# A nanobody against a radical SAM protein

Our target was a bacterial radical SAM core domain-containing protein: MNTKPIKGTREWAVAEINCSLGCPNDCRYCYARAAALRSGKIAGPGEWKECVVLAQDPALAARRYGGQIMFPSVHDIVEENIDASVKLLKSLLGAGNRVLIVSKPRLACIKSLCAELVEFRDNIQFRFTITARDDAILRFWEPGAPSYRERVASLEYAFAHGFTTSVSVEPMLDFPDVVAMVYQLLPYVSATVWLGKMNKIDERIRTDSARTEEEIARIKKGQADKNICALYHQLKELAQIRWKESIKSVVGLPLVQEPGLDI

We started from this nanobody, numbered sequentially rather than by an antibody scheme: QVQLQESGGGLVQPGGSLRLSCAASGSISSINRLGWYRQAPGKQRELVAAITSGGSINYADSVKGRFTISRDNAKNTVYLQMNSLKPEDTAVYYCTAISAKEPVEYWGQGTQVTVSS

Backbone model:
Amino acid sequence: MNTKPIKGTREWAVAEINCSLGCPNDCRYCYARAAALRSGKIAGPGEWKECVVLAQDPALAARRYGGQIMFPSVHDIVEENIDASVKLLKSLLGAGNRVLIVSKPRLACIKSLCAELVEFRDNIQFRFTITARDDAILRFWEPGAPSYRERVASLEYAFAHGFTTSVSVEPMLDFPDVVAMVYQLLPYVSATVWLGKMNKIDERIRTDSARTEEEIARIKKGQADKNICALYHQLKELAQIRWKESIKSVVGLPLVQEPGLDI
Amino acid sequence: QVQLQESGGGLVQPGGSLRLSCAASGSISSINRLGWYRQAPGKQRELVAAITSGGSINYADSVKGRFTISRDNAKNTVYLQMNSLKPEDTAVYYCTAISAKEPVEYWGQGTQVTVSS
């Protein structure tokens, strides 16, 4: 009997909660921007950088879910939405939920979350997106997002303040450097490091320059099946490593059948 | 080659205390983090406590306030003081070390802690 495997955000969570439309990080690979354009939520790609805080349904903000929930899934936590994020997170955590907080971390925002949510620390896992160490690569793919140094400072801060910390290396933007980066981050990870491929490149990435074509080719070469298998063998013995569906399917690992298992 | 040797496990009644020790031996150029994982039957390994070379400390939610990690830098030894033990703390406890200079994580053989009346 075949069931469809769980992938994407459902590998991590039973539900996704968001508080804003748009994201100033403006990542070239953002599935949420592509989806917003297709659905007509924004008229053009230039509108995506404007972060618009949305009214929250109080009943949904007070709901107890049957598993780990993810906040946010279609934007990051940024200065424009930090107050709304704190308010929503206090409501969700106050209802007894376990929350996975996912963002490309901005240090000032993470300091605010740690200060405001300390009473809920036991129900919080941070998962910071850290996709490369080379800031030139980060500036190209994630032009509004923080530097590598700032993301590491955010991870160290959350760890030192007793929060559960994890990292998402999805997508892997600098494939030859992934192993070295993982080992640099690992001392400040209390839970897991997730690795994943850049997905749906031809659908999501606008080829707008020769530089973009070169970067796409570099990404595709780096994440070819041969290199994914080699990466798997280099890291498979580390207890903290988790593999997204995009890698599990290449190396033949069992795919999960239920959402929110975080495995 | 680095080896980690745990000691101090055993059987204890609920509410009791144990102190685990872990010493690194062999060739170590430097250690960036020492810590303790545990694995109960049928469960994944989880980080219990870690202390970095810079002195940052992190504890798992379930042990905060009951367990204390400490490090003797001169001996490359980490300790885990476990107080107010509960049956849920029953597991094999593993010492771990992360090297500062190589992409290597070292693991001990594990020591059994059993909390039972």
């Amino acid at each position: 009997m075949n069931t469809k495997p769980i992938k994407g955000t459902r590998e991590w969570a039973v539900a996704e909660i968001n508080c804003s439309l748009g994201c100033p990080n403006d990542c070239r690979y953002c599935y949420a921007r592509a989806a917003a354009l297709r659905s007509g939520k924004i008229a053009g790609p230039g509108e995506w950088k404007e972060c618009v805080v949305l009214a929250q349904d109080p009943a949904l903000a007070a709901r107890r879910y049957g598993g780990q929930i993810m906040f946010p899934s279609v934007h990051d936590i940024v200065e424009e939405n930090i107050d709304a994020s704190v308010k929503l997170l206090k409501s969700l955590l106050g209802a007894g939920n376990r929350v996975l907080i996912v963002s490309k971390p901005r240090l000032a925002c993470i300091k605010s979350l740690c200060a405001e949510l300390v009473e809920f620390r036991d129900n919080i896992q941070f998962r910071f997106t850290i996709t490369a160490r080379d800031d030139a690569i980060l500036r190209f793919w994630e032009p509004g997002a923080p530097s590598y140094r700032e993301r590491v400072a955010s991870l160290e801060y959350a760890f030192a303040h007793g929060f559960t910390t994890s990292v998402s290396v999805e997508p892997m933007l600098d494939f030859p450097d992934v192993v070295a980066m993982v080992y640099q981050l690992l001392p400040y990870v209390s839970a897991t490091v997730w690795l994943g491929k850049m997905n749906k490149i031809d659908e999501r990435i606008r080829t707008d320059s020769a530089r973009t074509e070169e970067e796409i080719a570099r990404i595709k070469k780096g994440q070819a099946d041969k290199n994914i298998c080699a990466l798997y063998h280099q890291l498979k013995e580390l207890a903290q490593i988790r593999w997204k569906e995009s890698i599990k399917s290449v190396v033949g690992l069992p795919l999960v059948q239920e959402p929110g298992l975080d495995i | 080659q680095v080896q980690l040797q745990e000691s101090g496990g055993g059987l204890v009644q609920p509410g009791g205390s144990l102190r685990l020790s872990c010493a690194a031996s062999g060739s170590i150029s430097s250690i960036n983090r020492l810590g303790w994982y545990r694995q109960a039957p049928g469960k994944q390994r989880e980080l219990v406590a870690a202390i970095t070379s810079g002195g940052s400390i992190n504890y798992a939610d379930s042990v905060k306030g009951r367990f204390t990690i400490s490090r003797d830098n001169a001996k490359n030894t980490v300790y885990l003081q476990m107080n107010s033990l509960k049956p849920e703390d029953t597991a094999v406890y593993y010492c771990t070390a992360i090297s500062a200079k190589e992409p290597v994580e070292y693991w001990g053989q594990g020591t059994q802690v059993t909390v039972s009346s």

Let's begin with the site. The nanobody's CDR2 loop lay against target Phe159 and Ala160, and CDR1 met the stretch from Leu186 to Val189. CDR3 reached target Tyr183, Pro187 and Gln240, with framework residues adding further contacts.

Whenever I describe binding, I am relying on computed structures and outcomes, not on measurements. Each variant was built from, and compared with, the best design so far, which I'll call the baseline.

## CDR2 and target Phe159

Changing isoleucine 57 to methionine, in CDR2, was predicted to improve binding. Both side chains only grazed target Phe159 and Ala160, so the contacts did not explain the gain. Met57 joined the baseline.

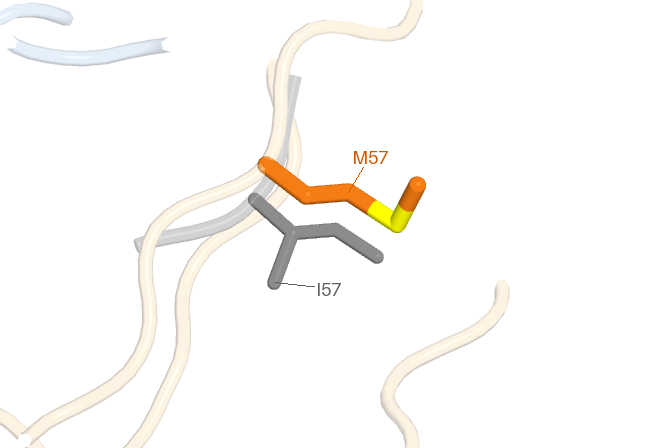
Isoleucine 57 to methionine, with the old side chain gray and the new one orange; target residues, blue in other close-ups, are too distant to appear. The close-ups each come from a single predicted structure, whose polar contacts are dashed; the description keeps to bonds found in a majority of the models.

Next door, serine 56 to threonine underperformed in silico. Serine rested against target Ala160, and threonine reached Phe159 as well. Elsewhere, binder Arg33 traded its hydrogen bond to the target's Pro187 backbone for one to Gln240, while binder Glu105 lost its own bond to Gln240. That rearrangement may have outweighed the added packing.

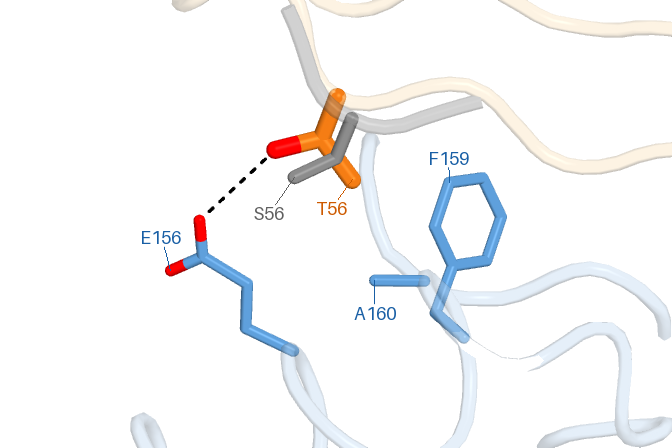
Serine 56 to threonine, beside target Glu156, Phe159 and Ala160.

With asparagine 58 changed to phenylalanine, the nanobody was predicted to bind far worse. Asparagine had packed against target Phe159 and hydrogen-bonded to the backbone of Phe159 and Phe163. The variant could not be placed reliably, plausibly because a phenyl ring cannot make those bonds.

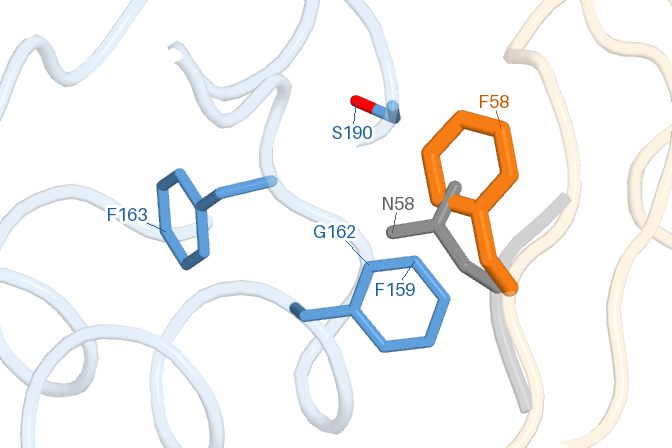
Asparagine 58 to phenylalanine, laid onto the earlier pose near target Phe159 and Phe163.

Asparagine 58 to lysine was predicted to impair binding severely, and again no dependable pose emerged. Lysine can donate hydrogen bonds, but its long, charged chain was probably a poor substitute for a compact amide that both donates and accepts.

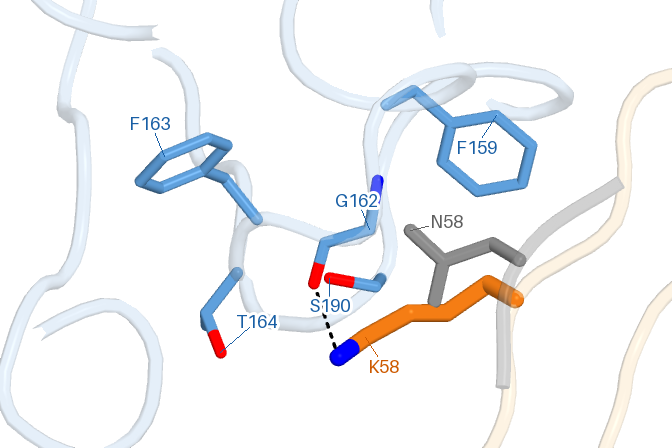
Asparagine 58 to lysine, with target Phe159, Phe163 and Thr164.

## CDR3 and CDR1, from target Tyr183 to Pro187

Two CDR3 changes came together, proline 103 to glutamate and glutamate 105 to methionine, and were predicted to diminish binding greatly. The old residues' hydrogen bonds to target Tyr183 and Gln240 disappeared. Instead, Glu103 touched target Ala180 and formed a salt bridge with Arg133, while Met105 leaned on target Tyr183. The nanobody shifted, gaining framework contacts around target Glu237 but losing its Arg33 bonds to the target's Pro187 and Val189 backbone. I can't assign the loss to either change alone.

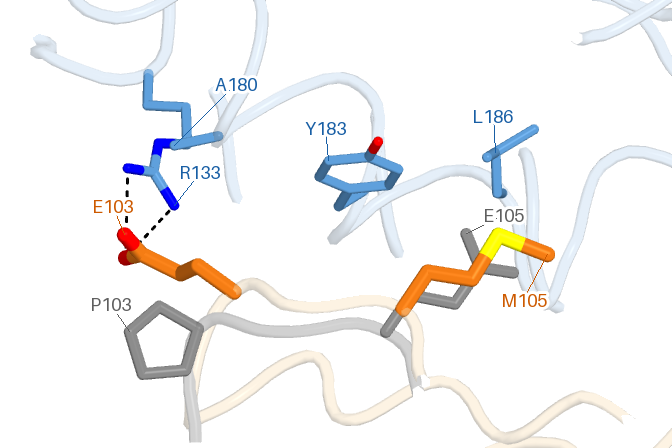
Proline 103 to glutamate and glutamate 105 to methionine, with the old binder laid onto the new pose near target Arg133, Ala180 and Tyr183.

Isoleucine 98 to threonine, also in CDR3, underperformed badly in silico. Isoleucine had nestled against target Leu186 and Pro187, whereas the variant's placement was uncertain. A smaller, more polar side chain presumably covered that hydrophobic patch poorly.

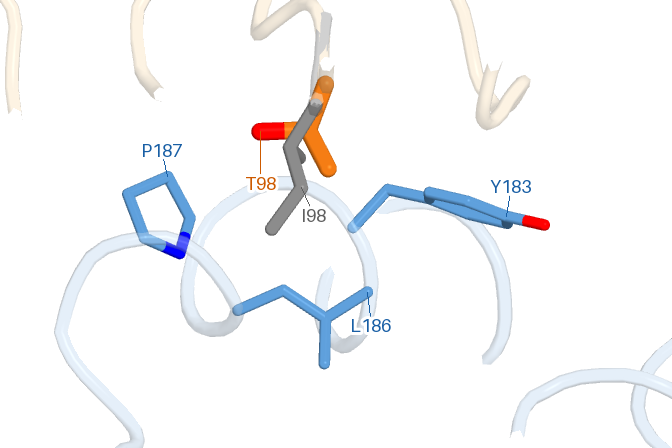
Isoleucine 98 to threonine, with target Tyr183, Leu186 and Pro187.

Over in CDR1, asparagine 32 to aspartate was predicted to boost binding substantially. Both residues sat against target Pro187, and binder Pro103 actually lost its backbone hydrogen bond to target Tyr183. The new negative charge may have helped at longer range, but the contacts offered no explanation. Asp32 was carried forward alongside Met57.

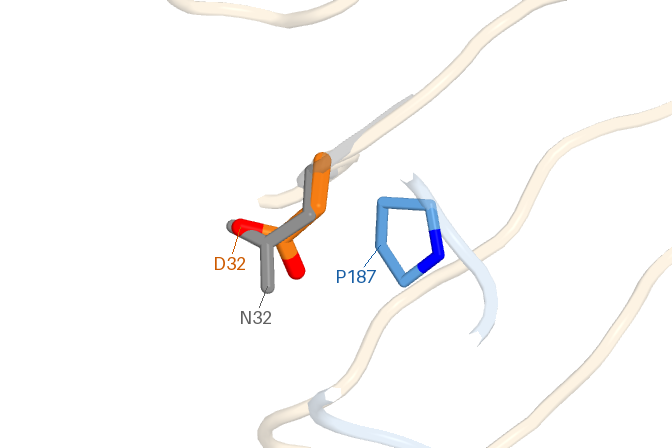
Asparagine 32 to aspartate, next to target Pro187.

## CDR2 and CDR3, at target Phe159 and Tyr183

Back in CDR2, asparagine 58 to threonine was predicted to bind much worse. Threonine kept the packing against target Phe159 but made neither backbone hydrogen bond. Taken with phenylalanine and lysine, this suggested that the position depended on the amide's particular reach and bonding geometry.

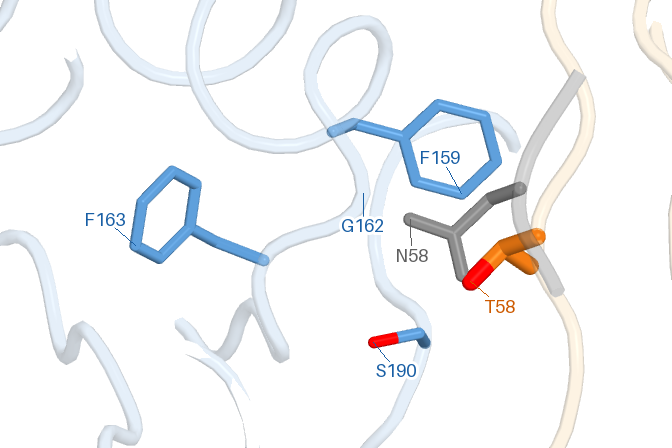
Asparagine 58 to threonine, among target Phe159, Gly162, Phe163 and Ser190.

Pairing threonine 52 to serine with proline 103 to serine left predicted binding about the same. In CDR2, Thr52 had packed against target Phe159 and Tyr188, while Ser52 merely brushed Tyr188. In CDR3, Ser103 kept proline's contact with target Tyr183. The pair seemed tolerable, but was not retained.

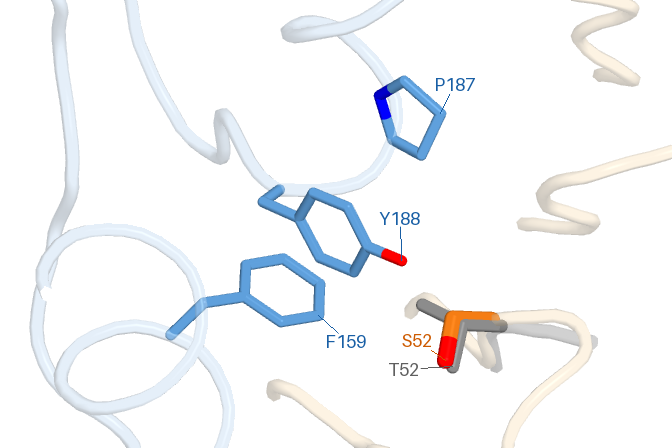
Threonine 52 to serine, with target Phe159, Pro187 and Tyr188.

A variant combining serine 56 to alanine and proline 103 to tyrosine outperformed the baseline in silico. Ala56 touched target Phe159 as well as Ala160, as threonine had, but with less bulk and without disturbing bonds elsewhere. Tyr103 kept the contact with target Tyr183, regained the backbone hydrogen bond to it, and reached Ala180. Either change could have contributed, and both entered the baseline.

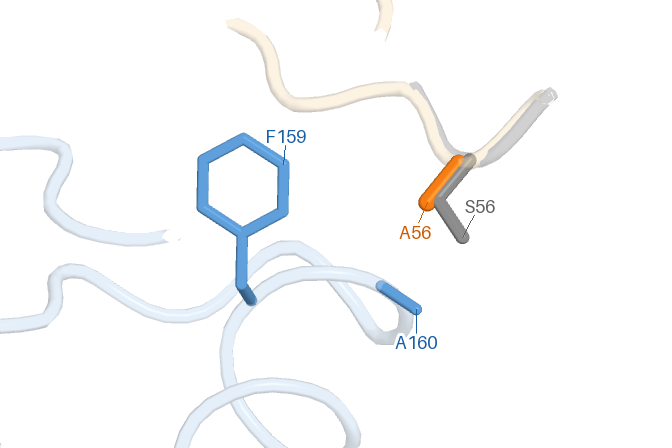
Serine 56 to alanine, beside target Phe159 and Ala160.

## Along CDR3

Isoleucine 98 to tyrosine, together with valine 104 to aspartate, was predicted to impair binding sharply. The nanobody adopted a different pose. Position 98 left target Leu186 and Pro187 for Leu37 and Pro45, and position 104 went from skimming target Tyr183 to skimming Pro45. Perhaps the ring was too bulky for the original patch, although the added charge could also have mattered.

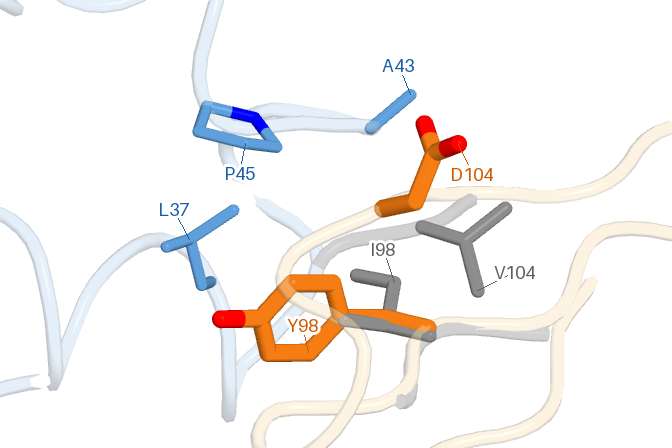
Isoleucine 98 to tyrosine and valine 104 to aspartate, with the old binder laid onto the new pose near target Leu37, Ala43 and Pro45.

The combination of tyrosine 103 to tryptophan and glutamate 105 to leucine was predicted to bind worse. Trp103 added contact with target Val179 but lost the backbone bond to Tyr183. Leu105 still lay against target Leu238, yet could not hydrogen-bond to Gln240. Extra hydrophobic surface apparently did not repay the lost polar contacts.

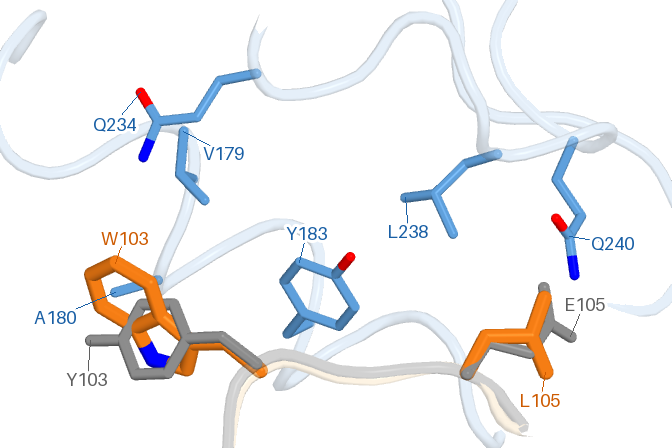
Tyrosine 103 to tryptophan and glutamate 105 to leucine, with target Val179, Tyr183, Leu238 and Gln240.

On its own, tyrosine 103 to threonine roughly matched the baseline in silico. Threonine stayed against target Tyr183 while giving up the backbone bond and the contact with Ala180, so neither seemed essential. That cautioned against crediting tyrosine alone for the earlier gain. The baseline kept Tyr103.

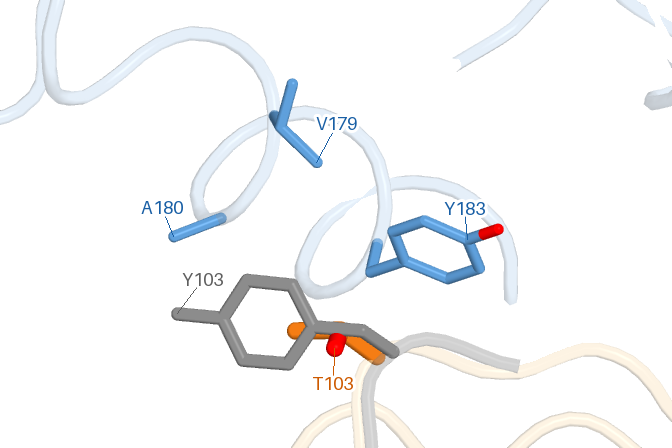
Tyrosine 103 to threonine, near target Val179, Ala180 and Tyr183.

Changing valine 104 to serine made little difference to predicted binding. Both residues had only glancing contact with target Tyr183, so there was probably little to gain or lose. Val104 remained.

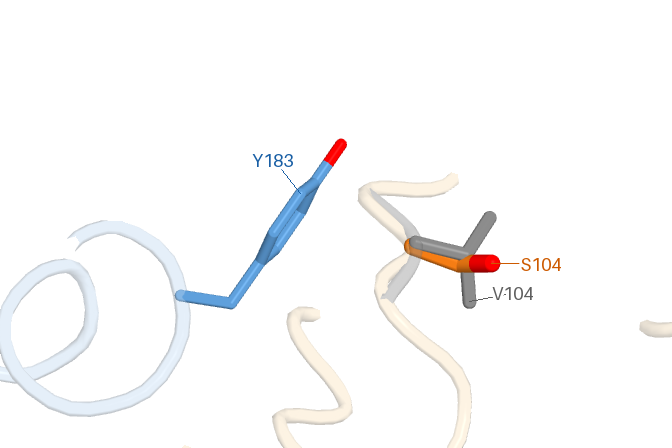
Valine 104 to serine, with target Tyr183.

## The whole interface

The best design carried four changes: asparagine 32 to aspartate, serine 56 to alanine, isoleucine 57 to methionine and proline 103 to tyrosine. It was predicted to bind far better than the starting nanobody, with a confidently modelled interface.

Here is its sequence: QVQLQESGGGLVQPGGSLRLSCAASGSISSIDRLGWYRQAPGKQRELVAAITSGGAMNYADSVKGRFTISRDNAKNTVYLQMNSLKPEDTAVYYCTAISAKEYVEYWGQGTQVTVSS

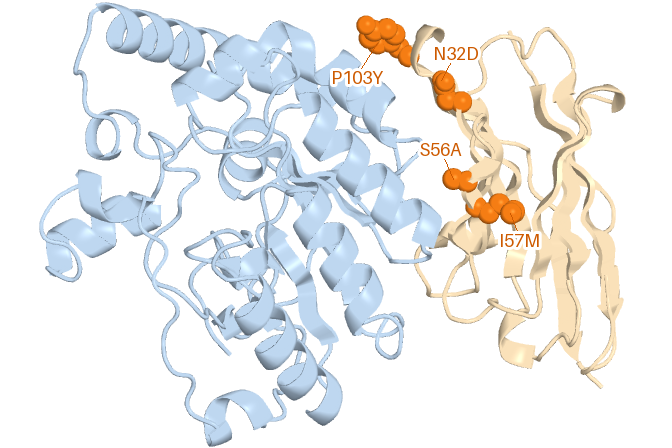
The final complex, with the target pale blue, the binder pale orange and the changed side chains as orange spheres.

So what did this target want from a binder? The predictions favored an amide at binder position 58, bonding to the target backbone at Phe159 and Phe163, and an aliphatic isoleucine at 98, covering target Leu186 and Pro187. They also favored designs that kept binder Arg33 bonded to the backbone around target Pro187, and binder Tyr37 and Glu105 bonded to target Gln240, though none of those three was changed alone.

Around that core, the predictions preferred aspartate at binder position 32 and methionine at 57, for reasons the contacts left open. A small residue suited position 56, while 103 accepted several side chains resting on target Tyr183. They argued against replacing Asn58, putting threonine at 56 or 98, and gaining new contacts at the cost of the pose and its hydrogen-bond network.